# Tuning a nanobody against 3-hydroxyacyl-CoA dehydrogenase

The target, 3-hydroxyacyl-CoA dehydrogenase from an Actinomycetes bacterium (possibly just one domain of it): MESKTMSPGEIAPTDASRELAFIAPAIIEVIEGARSVTQLGGLINEDVYQTLRRRAIEQATLRRERGLKPASYPKVTVTNIHQELQRPGLIDSIVLLRIKNRTRAMTVRLEHRIGRWLATAITVL

The starting binder, a 123-residue nanobody: QVQLVESGGGLVQAGGSLRLSCAASGRINSARLMGWFRQAPGKERESVAAIGLRSGRAHYADSVKGRFTISRDNSKNTVYLQMNSLKPEDTAVYYCAAMNGIGKRTSEDNVYWGQGTQVTVSS

In silico complex, binder last:
Amino acid sequence: MESKTMSPGEIAPTDASRELAFIAPAIIEVIEGARSVTQLGGLINEDVYQTLRRRAIEQATLRRERGLKPASYPKVTVTNIHQELQRPGLIDSIVLLRIKNRTRAMTVRLEHRIGRWLATAITVL
Amino acid sequence: QVQLVESGGGLVQAGGSLRLSCAASGRINSARLMGWFRQAPGKERESVAAIGLRSGRAHYADSVKGRFTISRDNSKNTVYLQMNSLKPEDTAVYYCAAMNGIGKRTSEDNVYWGQGTQVTVSS
Repeated sequence: MESKTMSPGEIAPTDASRELAFIAPAIIEVIEGARSVTQLGGLINEDVYQTLRRRAIEQATLRRERGLKPASYPKVTVTNIHQELQRPGLIDSIVLLRIKNRTRAMTVRLEHRIGRWLATAITVL
Repeated sequence: QVQLVESGGGLVQAGGSLRLSCAASGRINSARLMGWFRQAPGKERESVAAIGLRSGRAHYADSVKGRFTISRDNSKNTVYLQMNSLKPEDTAVYYCAAMNGIGKRTSEDNVYWGQGTQVTVSS
């Protein structure tokens, strides 16, 4: 039996819109080299951390090979958030982001742990 | 592997309508979302619409809200994009995508793409 002991049935395990509105743009900034992945500590798990570190290194390598500088700060706007509650404390989501003149999609899995939502898996499309 | 086949593209005058279909086959059991993307000549591919395969909940890019509707056939692994009030700026190759296991760690299993279907809207 899995139940919260003190605050059953409140909204906390069903809505992560505020967390997604911060995390999704921040993930793009990490991949583009404008934000350190360590700034997302406490918001992401180890698997996501390693994924982002690898993606950021790959992008930095490509920029160096082509003589390019990191993006100084990409303008990233969340345009839509879709959340699908799989069970209490587990949300699968898709976030649409506007980056310059195009819309990109990101998927984020969130697990509610110790009073907060933690991103436990991501895919940037 | 998941195999996606798009159909329904074509040439239409501005203000007209088209209905795109995307049939999914193969190892579809792990797909959680399906969606439509488009790419105009000289531009980056962009998201158009997506639908949750469990919930049926749809969402849309701002540029198509109110004009496009994504839907799913419950008895088949098929999604549709009804495109109404088409504009010349909707001209693009439209791709169906299946997003396997939201948040899976391996990049090779994350997204499957169809071959694309051309939509041309004349003024």

The site lies mostly on the target's beta strands, where polar N80, H82, E84 and D92 accompany hydrophobic I94. Loop residue L125 and helix residue D47 extend it. Numbering runs sequentially along each chain and follows no antibody scheme.

All three of the nanobody's binding loops take part. CDR1 rests on target I94, CDR2 meets H82 and E84, and CDR3 reaches D47, D92, I94, T107 and L125. The framework also touches target R102, T103, A105 and L125.

All the structures and binding outcomes here come from computation, and none has been measured. Each variant makes one substitution in the baseline, the best design so far.

## 1. K to V at position 104

Binder K104, in CDR3, only grazes target A121. What valine does in the model, basically, is leave binding as it was.

V104 finds no lasting partner. Binder I102 loses target D92 and T107, while binder R32 picks up D92 and binder W113 picks up target L125. These changes may cancel out, and the baseline stays.

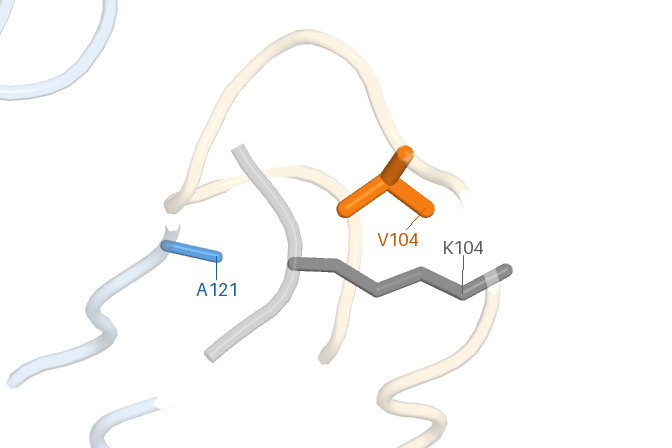
K to V at position 104 near target A121, with the old binder laid onto the new pose, the old side chain gray, the new one orange and the target blue. Each close-up shows one of several predicted models, with close polar atoms joined by dashes; the discussion ignores those that don't recur across predictions.

## 2. R to N at position 105

In CDR3, R105 lies against target D47 and forms a salt bridge with it. With asparagine present, the binder's grip is predicted to hold about steady.

N105 has no stable contact, which suggests the bridge adds little, as often happens when water competes for the charges. The baseline keeps arginine.

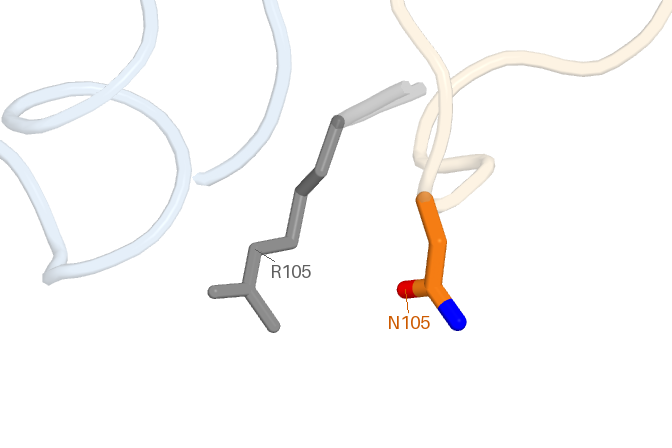
R to N at position 105, with the old binder laid onto the new pose.

## 3. N to G at position 110

Binder N110 sits in CDR3 with no regular contact to the target. From what the model says, glycine likely has little effect on binding.

G110 makes no contact either, so this side chain seems dispensable. The substitution is not kept.

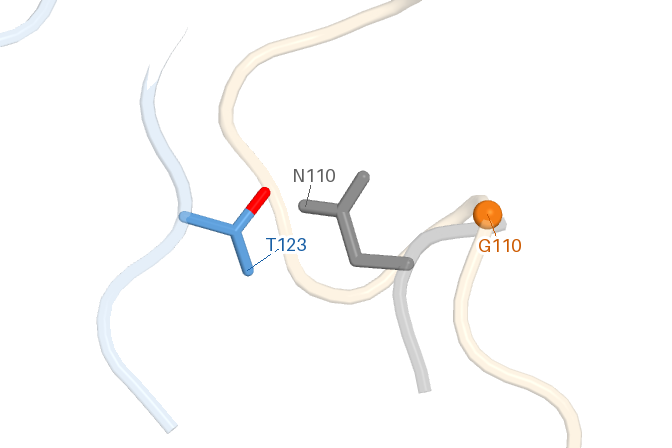
N to G at position 110, with target T123.

## 4. K to E at position 104

This substitution reverses the charge of binder K104, which brushes target A121. The variant is expected to bind about as strongly as the baseline.

The pose shifts, E104 has no steady partner, and binder I102 leaves target T107. Positive, neutral and negative residues fare alike, so charge probably matters little here. Lysine stays.

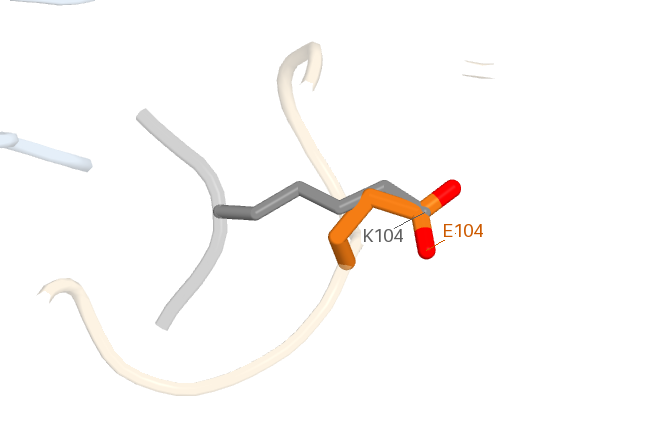
K to E at position 104 of the binder.

## 5. G to S at position 52

G52, in CDR2, has no side chain and hardly reaches target E84. The serine variant is predicted to bind the target far better.

S52 hydrogen bonds to E84. Binder H59 also gains a hydrogen bond to target N80, although binder I102 loses target T107. A small hydroxyl likely suits this spot because it can donate to the carboxylate without crowding it. This variant becomes the baseline.

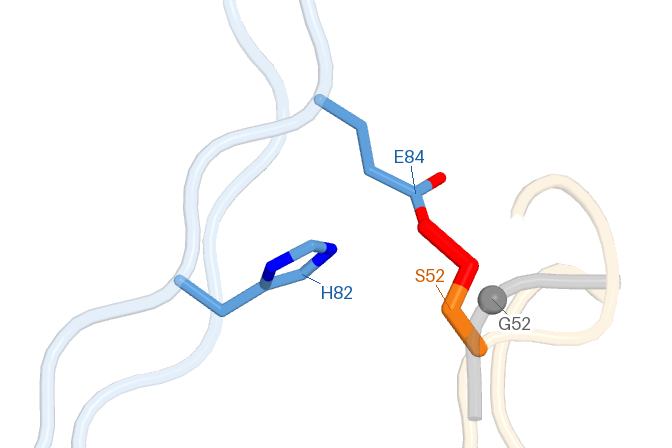
G to S at position 52, with target H82 and E84.

## 6. M to Y at position 99

In the new baseline, CDR3 residue M99 rests against target T107. The computed outcome of tyrosine is a less stable complex.

Y99 still leans on T107, binder S52 gains contact with target H82, and binder R32 is no longer near the like charge of target R109. None of this explains the drop, though a rigid ring may fit less easily than flexible methionine. M99 stays.

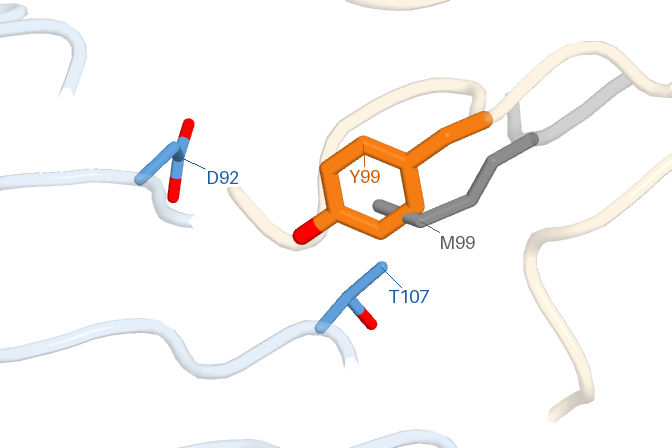
M to Y at position 99, with target D92 and T107.

## 7. H to N at position 59

H59, in CDR2, sits against target N80 and H82 and hydrogen bonds to both. What asparagine does is reduce predicted binding.

N59 touches both residues and target L96 as well, but makes neither hydrogen bond. The shorter amide probably cannot place its polar atoms where the ring does. The baseline keeps histidine.

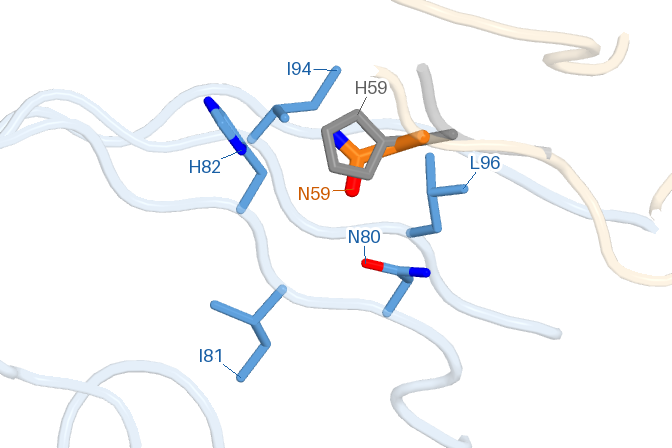
H to N at position 59, with target N80, H82, I94 and L96.

## 8. S to M at position 55

Like S52, CDR2 residue S55 hydrogen bonds to target E84. With methionine in its place, the binder's hold is expected to loosen.

M55 lies against E84 without bonding to it. A greasy side chain is likely a poor replacement for a hydroxyl beside a charged group, and serine stays.

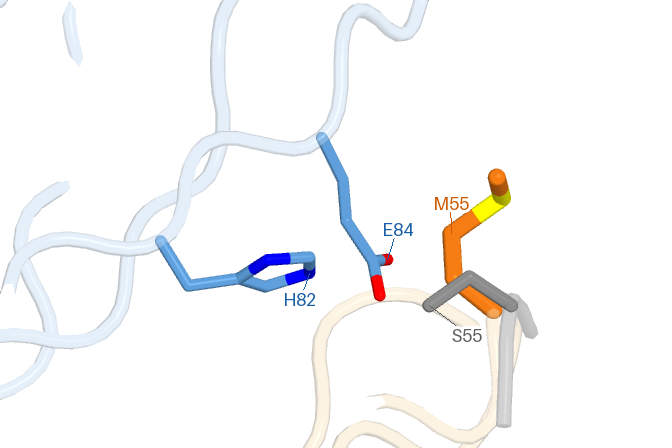
S to M at position 55, with target H82 and E84.

## 9. S to H at position 107

Binder S107, in CDR3, touches target T123 and shares a backbone hydrogen bond with it. According to the model, histidine likely makes little difference to binding.

H107 keeps no steady contact, so the link to T123 appears to be expendable. The baseline is unchanged.

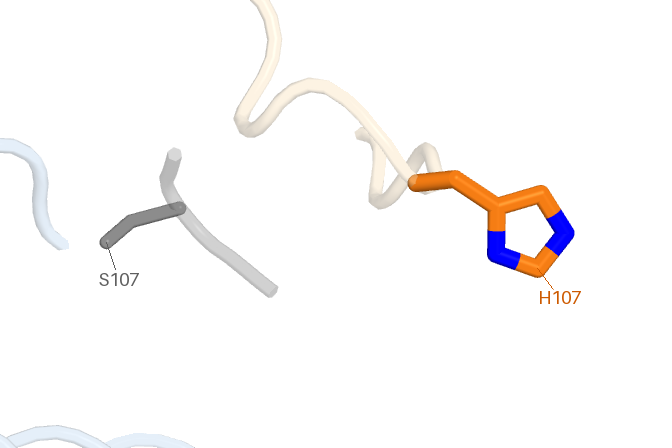
S to H at position 107, with the old binder laid onto the new pose.

## 10. S to N at position 55

Here an amide replaces the hydroxyl of binder S55, which hydrogen bonds to target E84. The variant is predicted to bind far less strongly.

The model cannot place this binder reliably, leaving no contacts to read. Asparagine can donate hydrogen bonds too, so its size or geometry may be the trouble. Serine stays.

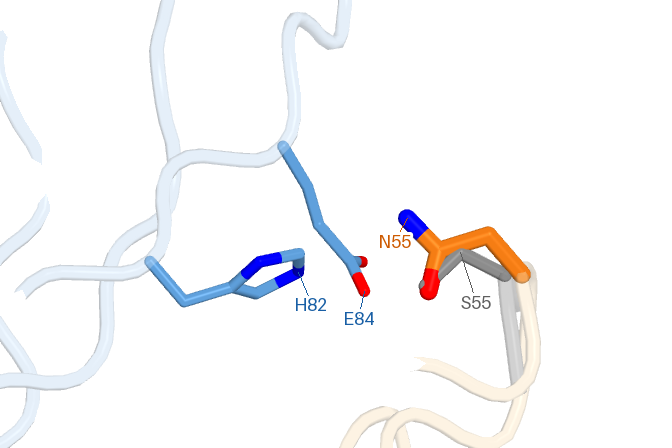
S to N at position 55, with target H82 and E84 and the variant laid onto the earlier design's pose.

## 11. V to F at position 111

V111, in CDR3, makes a hydrophobic contact with target L125. In the model, the phenylalanine variant binds the target far worse.

No trustworthy pose emerges, so any reason is tentative. Framework residue F37 also sits against L125, and there may be no room for another ring. The baseline keeps valine.

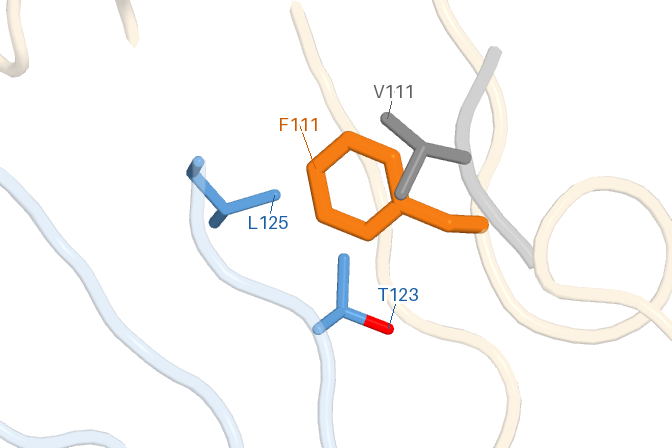
V to F at position 111, with target T123 and L125.

## 12. E to N at position 108

CDR3 residue E108 forms a salt bridge with target R55. The predicted outcome of asparagine is a complex about as stable as before.

N108 only skims target R54 and R55, while binder I102 regains target T107. Either the bridge is worth little or the recovered contact offsets its loss. The substitution is not carried forward.

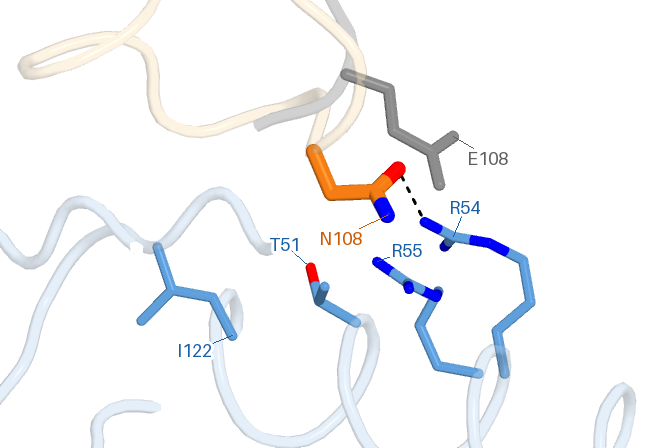
E to N at position 108, with target T51, R54, R55 and I122.

## 13. S to N at position 52

Binder S52 supplies one of CDR2's hydrogen bonds to target E84. What asparagine does is sharply reduce computed binding.

The pose is too uncertain to interpret. Since both glycine and serine allow a defined complex, the space beside E84 may admit only a very small residue. S52 stays.

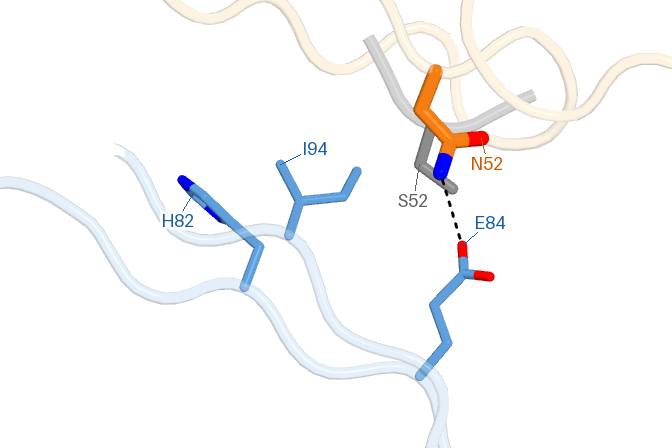
S to N at position 52, with target H82, E84 and I94.

## 14. S to L at position 55

A branched hydrocarbon replaces binder S55, another hydrogen bond partner of target E84. Provided leucine is present, the modelled hold on the target loosens.

L55 makes no lasting contact, and binder R54 loses its hydrogen bond to target Q86. With methionine, asparagine and leucine all falling short, this position seems to need both small size and a hydroxyl. The baseline stands.

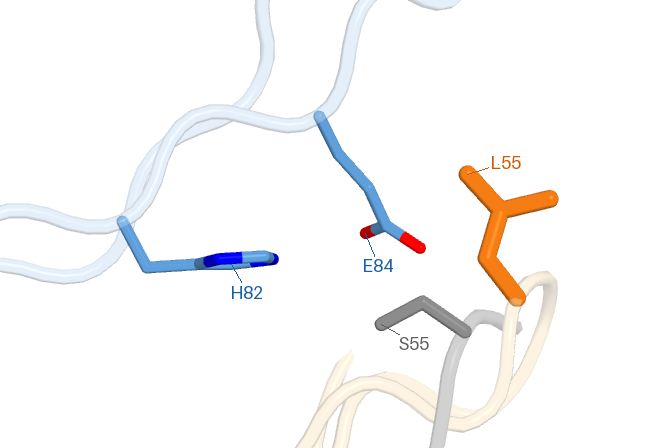
S to L at position 55, with target H82 and E84.

## 15. R to K at position 105

In the current baseline, binder R105 makes only glancing contact with target D47, and lysine preserves its charge. From what the model says, the substitution likely leaves binding about the same.

K105 has no steady partner. As with asparagine, giving up D47 seems to cost little. Arginine stays.

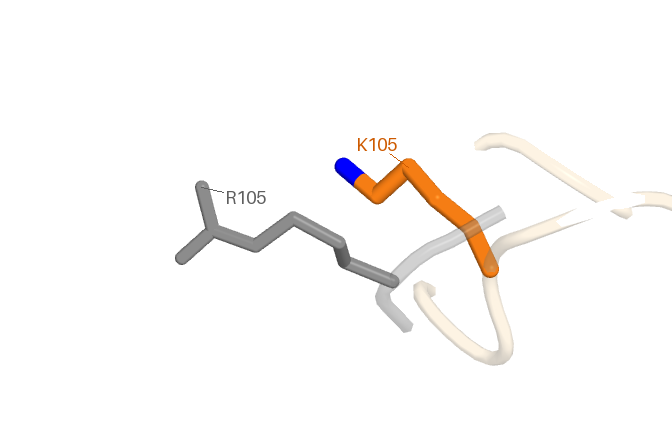
R to K at position 105 of the binder.

## 16. S to T at position 107

Threonine adds a methyl group to binder S107, which meets target T123 through packing and a backbone hydrogen bond. The variant is expected to bind about as strongly.

The threonine has no persistent contact, again suggesting that the T123 link is optional. The baseline keeps serine.

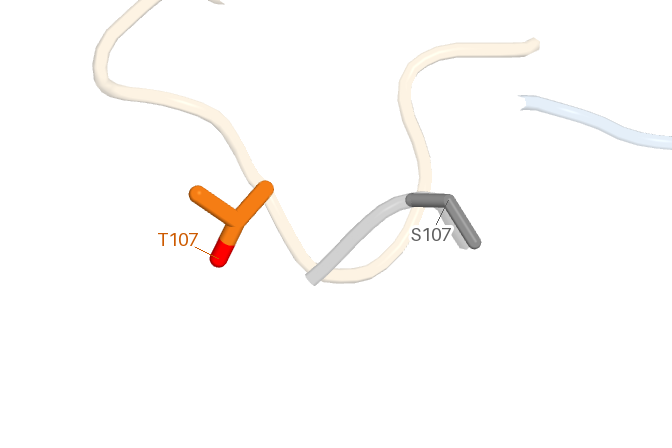
S to T at position 107, with the old binder laid onto the new pose.

## 17. S to L at position 107

The same binder serine, hydrogen bonded to target T123, now becomes fully hydrophobic. The leucine variant is predicted to bind the target worse.

L107 rests on T123 without the hydrogen bond. Histidine and threonine lose that bond at no clear cost, so the contacts don't explain the result. The loop may simply prefer a polar residue here, and serine stays.

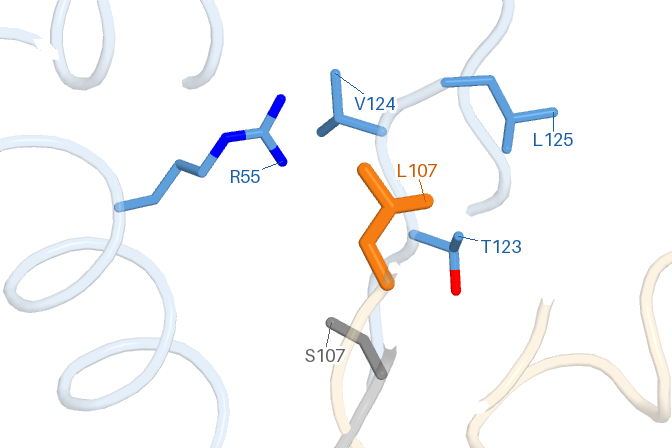
S to L at position 107, with target R55, T123, V124 and L125 and the old binder laid onto the new pose.

## 18. R to F at position 32

R32, in CDR1, hydrogen bonds to target Q86 and forms a salt bridge with target D92, while lying near the positive charge of target R109. The computed outcome of phenylalanine is a far more stable complex.

F32 settles against target E84, D92, I94 and T107. Binder R54 takes over the D92 bridge, along with the proximity to R109. Binder I102 regains target T107, and binder F37 loses target A105. The gain likely comes from the ring covering a partly hydrophobic surface while another arginine still pairs with D92. This variant becomes the baseline.

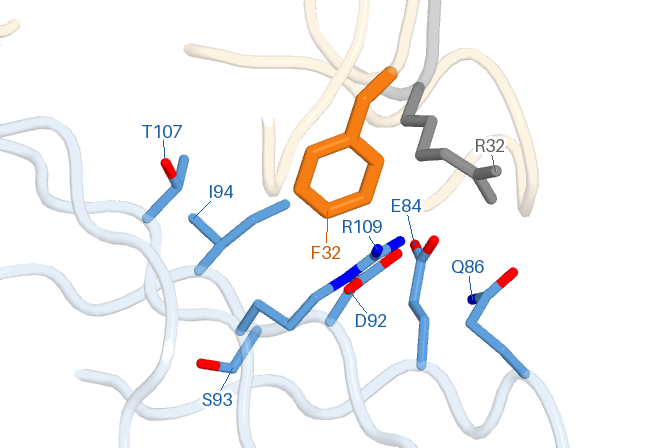
R to F at position 32, with target E84, Q86, D92, I94, T107 and R109.

## What this target wants from a binder

The best design overall carries G to S at position 52 and R to F at position 32. It is predicted to bind far better than the starting nanobody, and the model is confident about its interface.

Its sequence: QVQLVESGGGLVQAGGSLRLSCAASGRINSAFLMGWFRQAPGKERESVAAISLRSGRAHYADSVKGRFTISRDNSKNTVYLQMNSLKPEDTAVYYCAAMNGIGKRTSEDNVYWGQGTQVTVSS

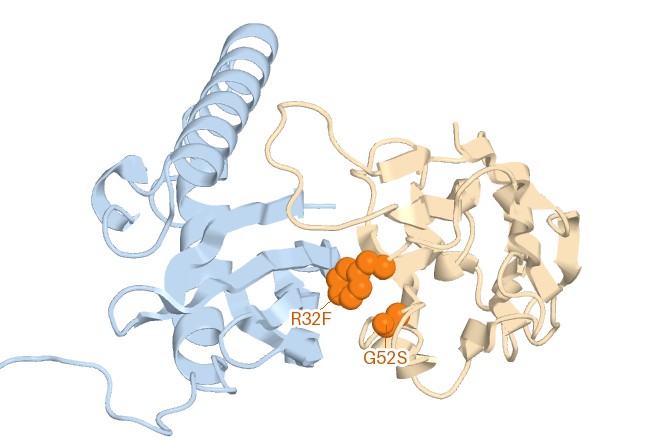
The whole final complex, with the target pale blue, the binder pale orange and the side chains that differ from the start as orange spheres.

The predictions favor small hydrogen bond donors around target E84, supplied by binder serines 52 and 55, and a histidine at binder position 59 to meet target N80 and H82. They also favor hydrophobic side chains of a suitable shape: an aromatic ring at binder position 32 over target I94 and T107, flexible methionine at 99 beside target T107, and compact valine at 111 against target L125.

Binder L33, F37, E44, S47, R54 and I102 are among the other contacts in the final model, but no variant tests their worth. Binder positions 104, 105, 108 and 110 tolerate the substitutions tried, even those that remove a salt bridge, and 107 accepts histidine or threonine.

The predictions argue most strongly against asparagine at binder position 52 or 55 and phenylalanine at 111. They also disfavor greasy side chains at 55, asparagine at 59, tyrosine at 99 and leucine at 107.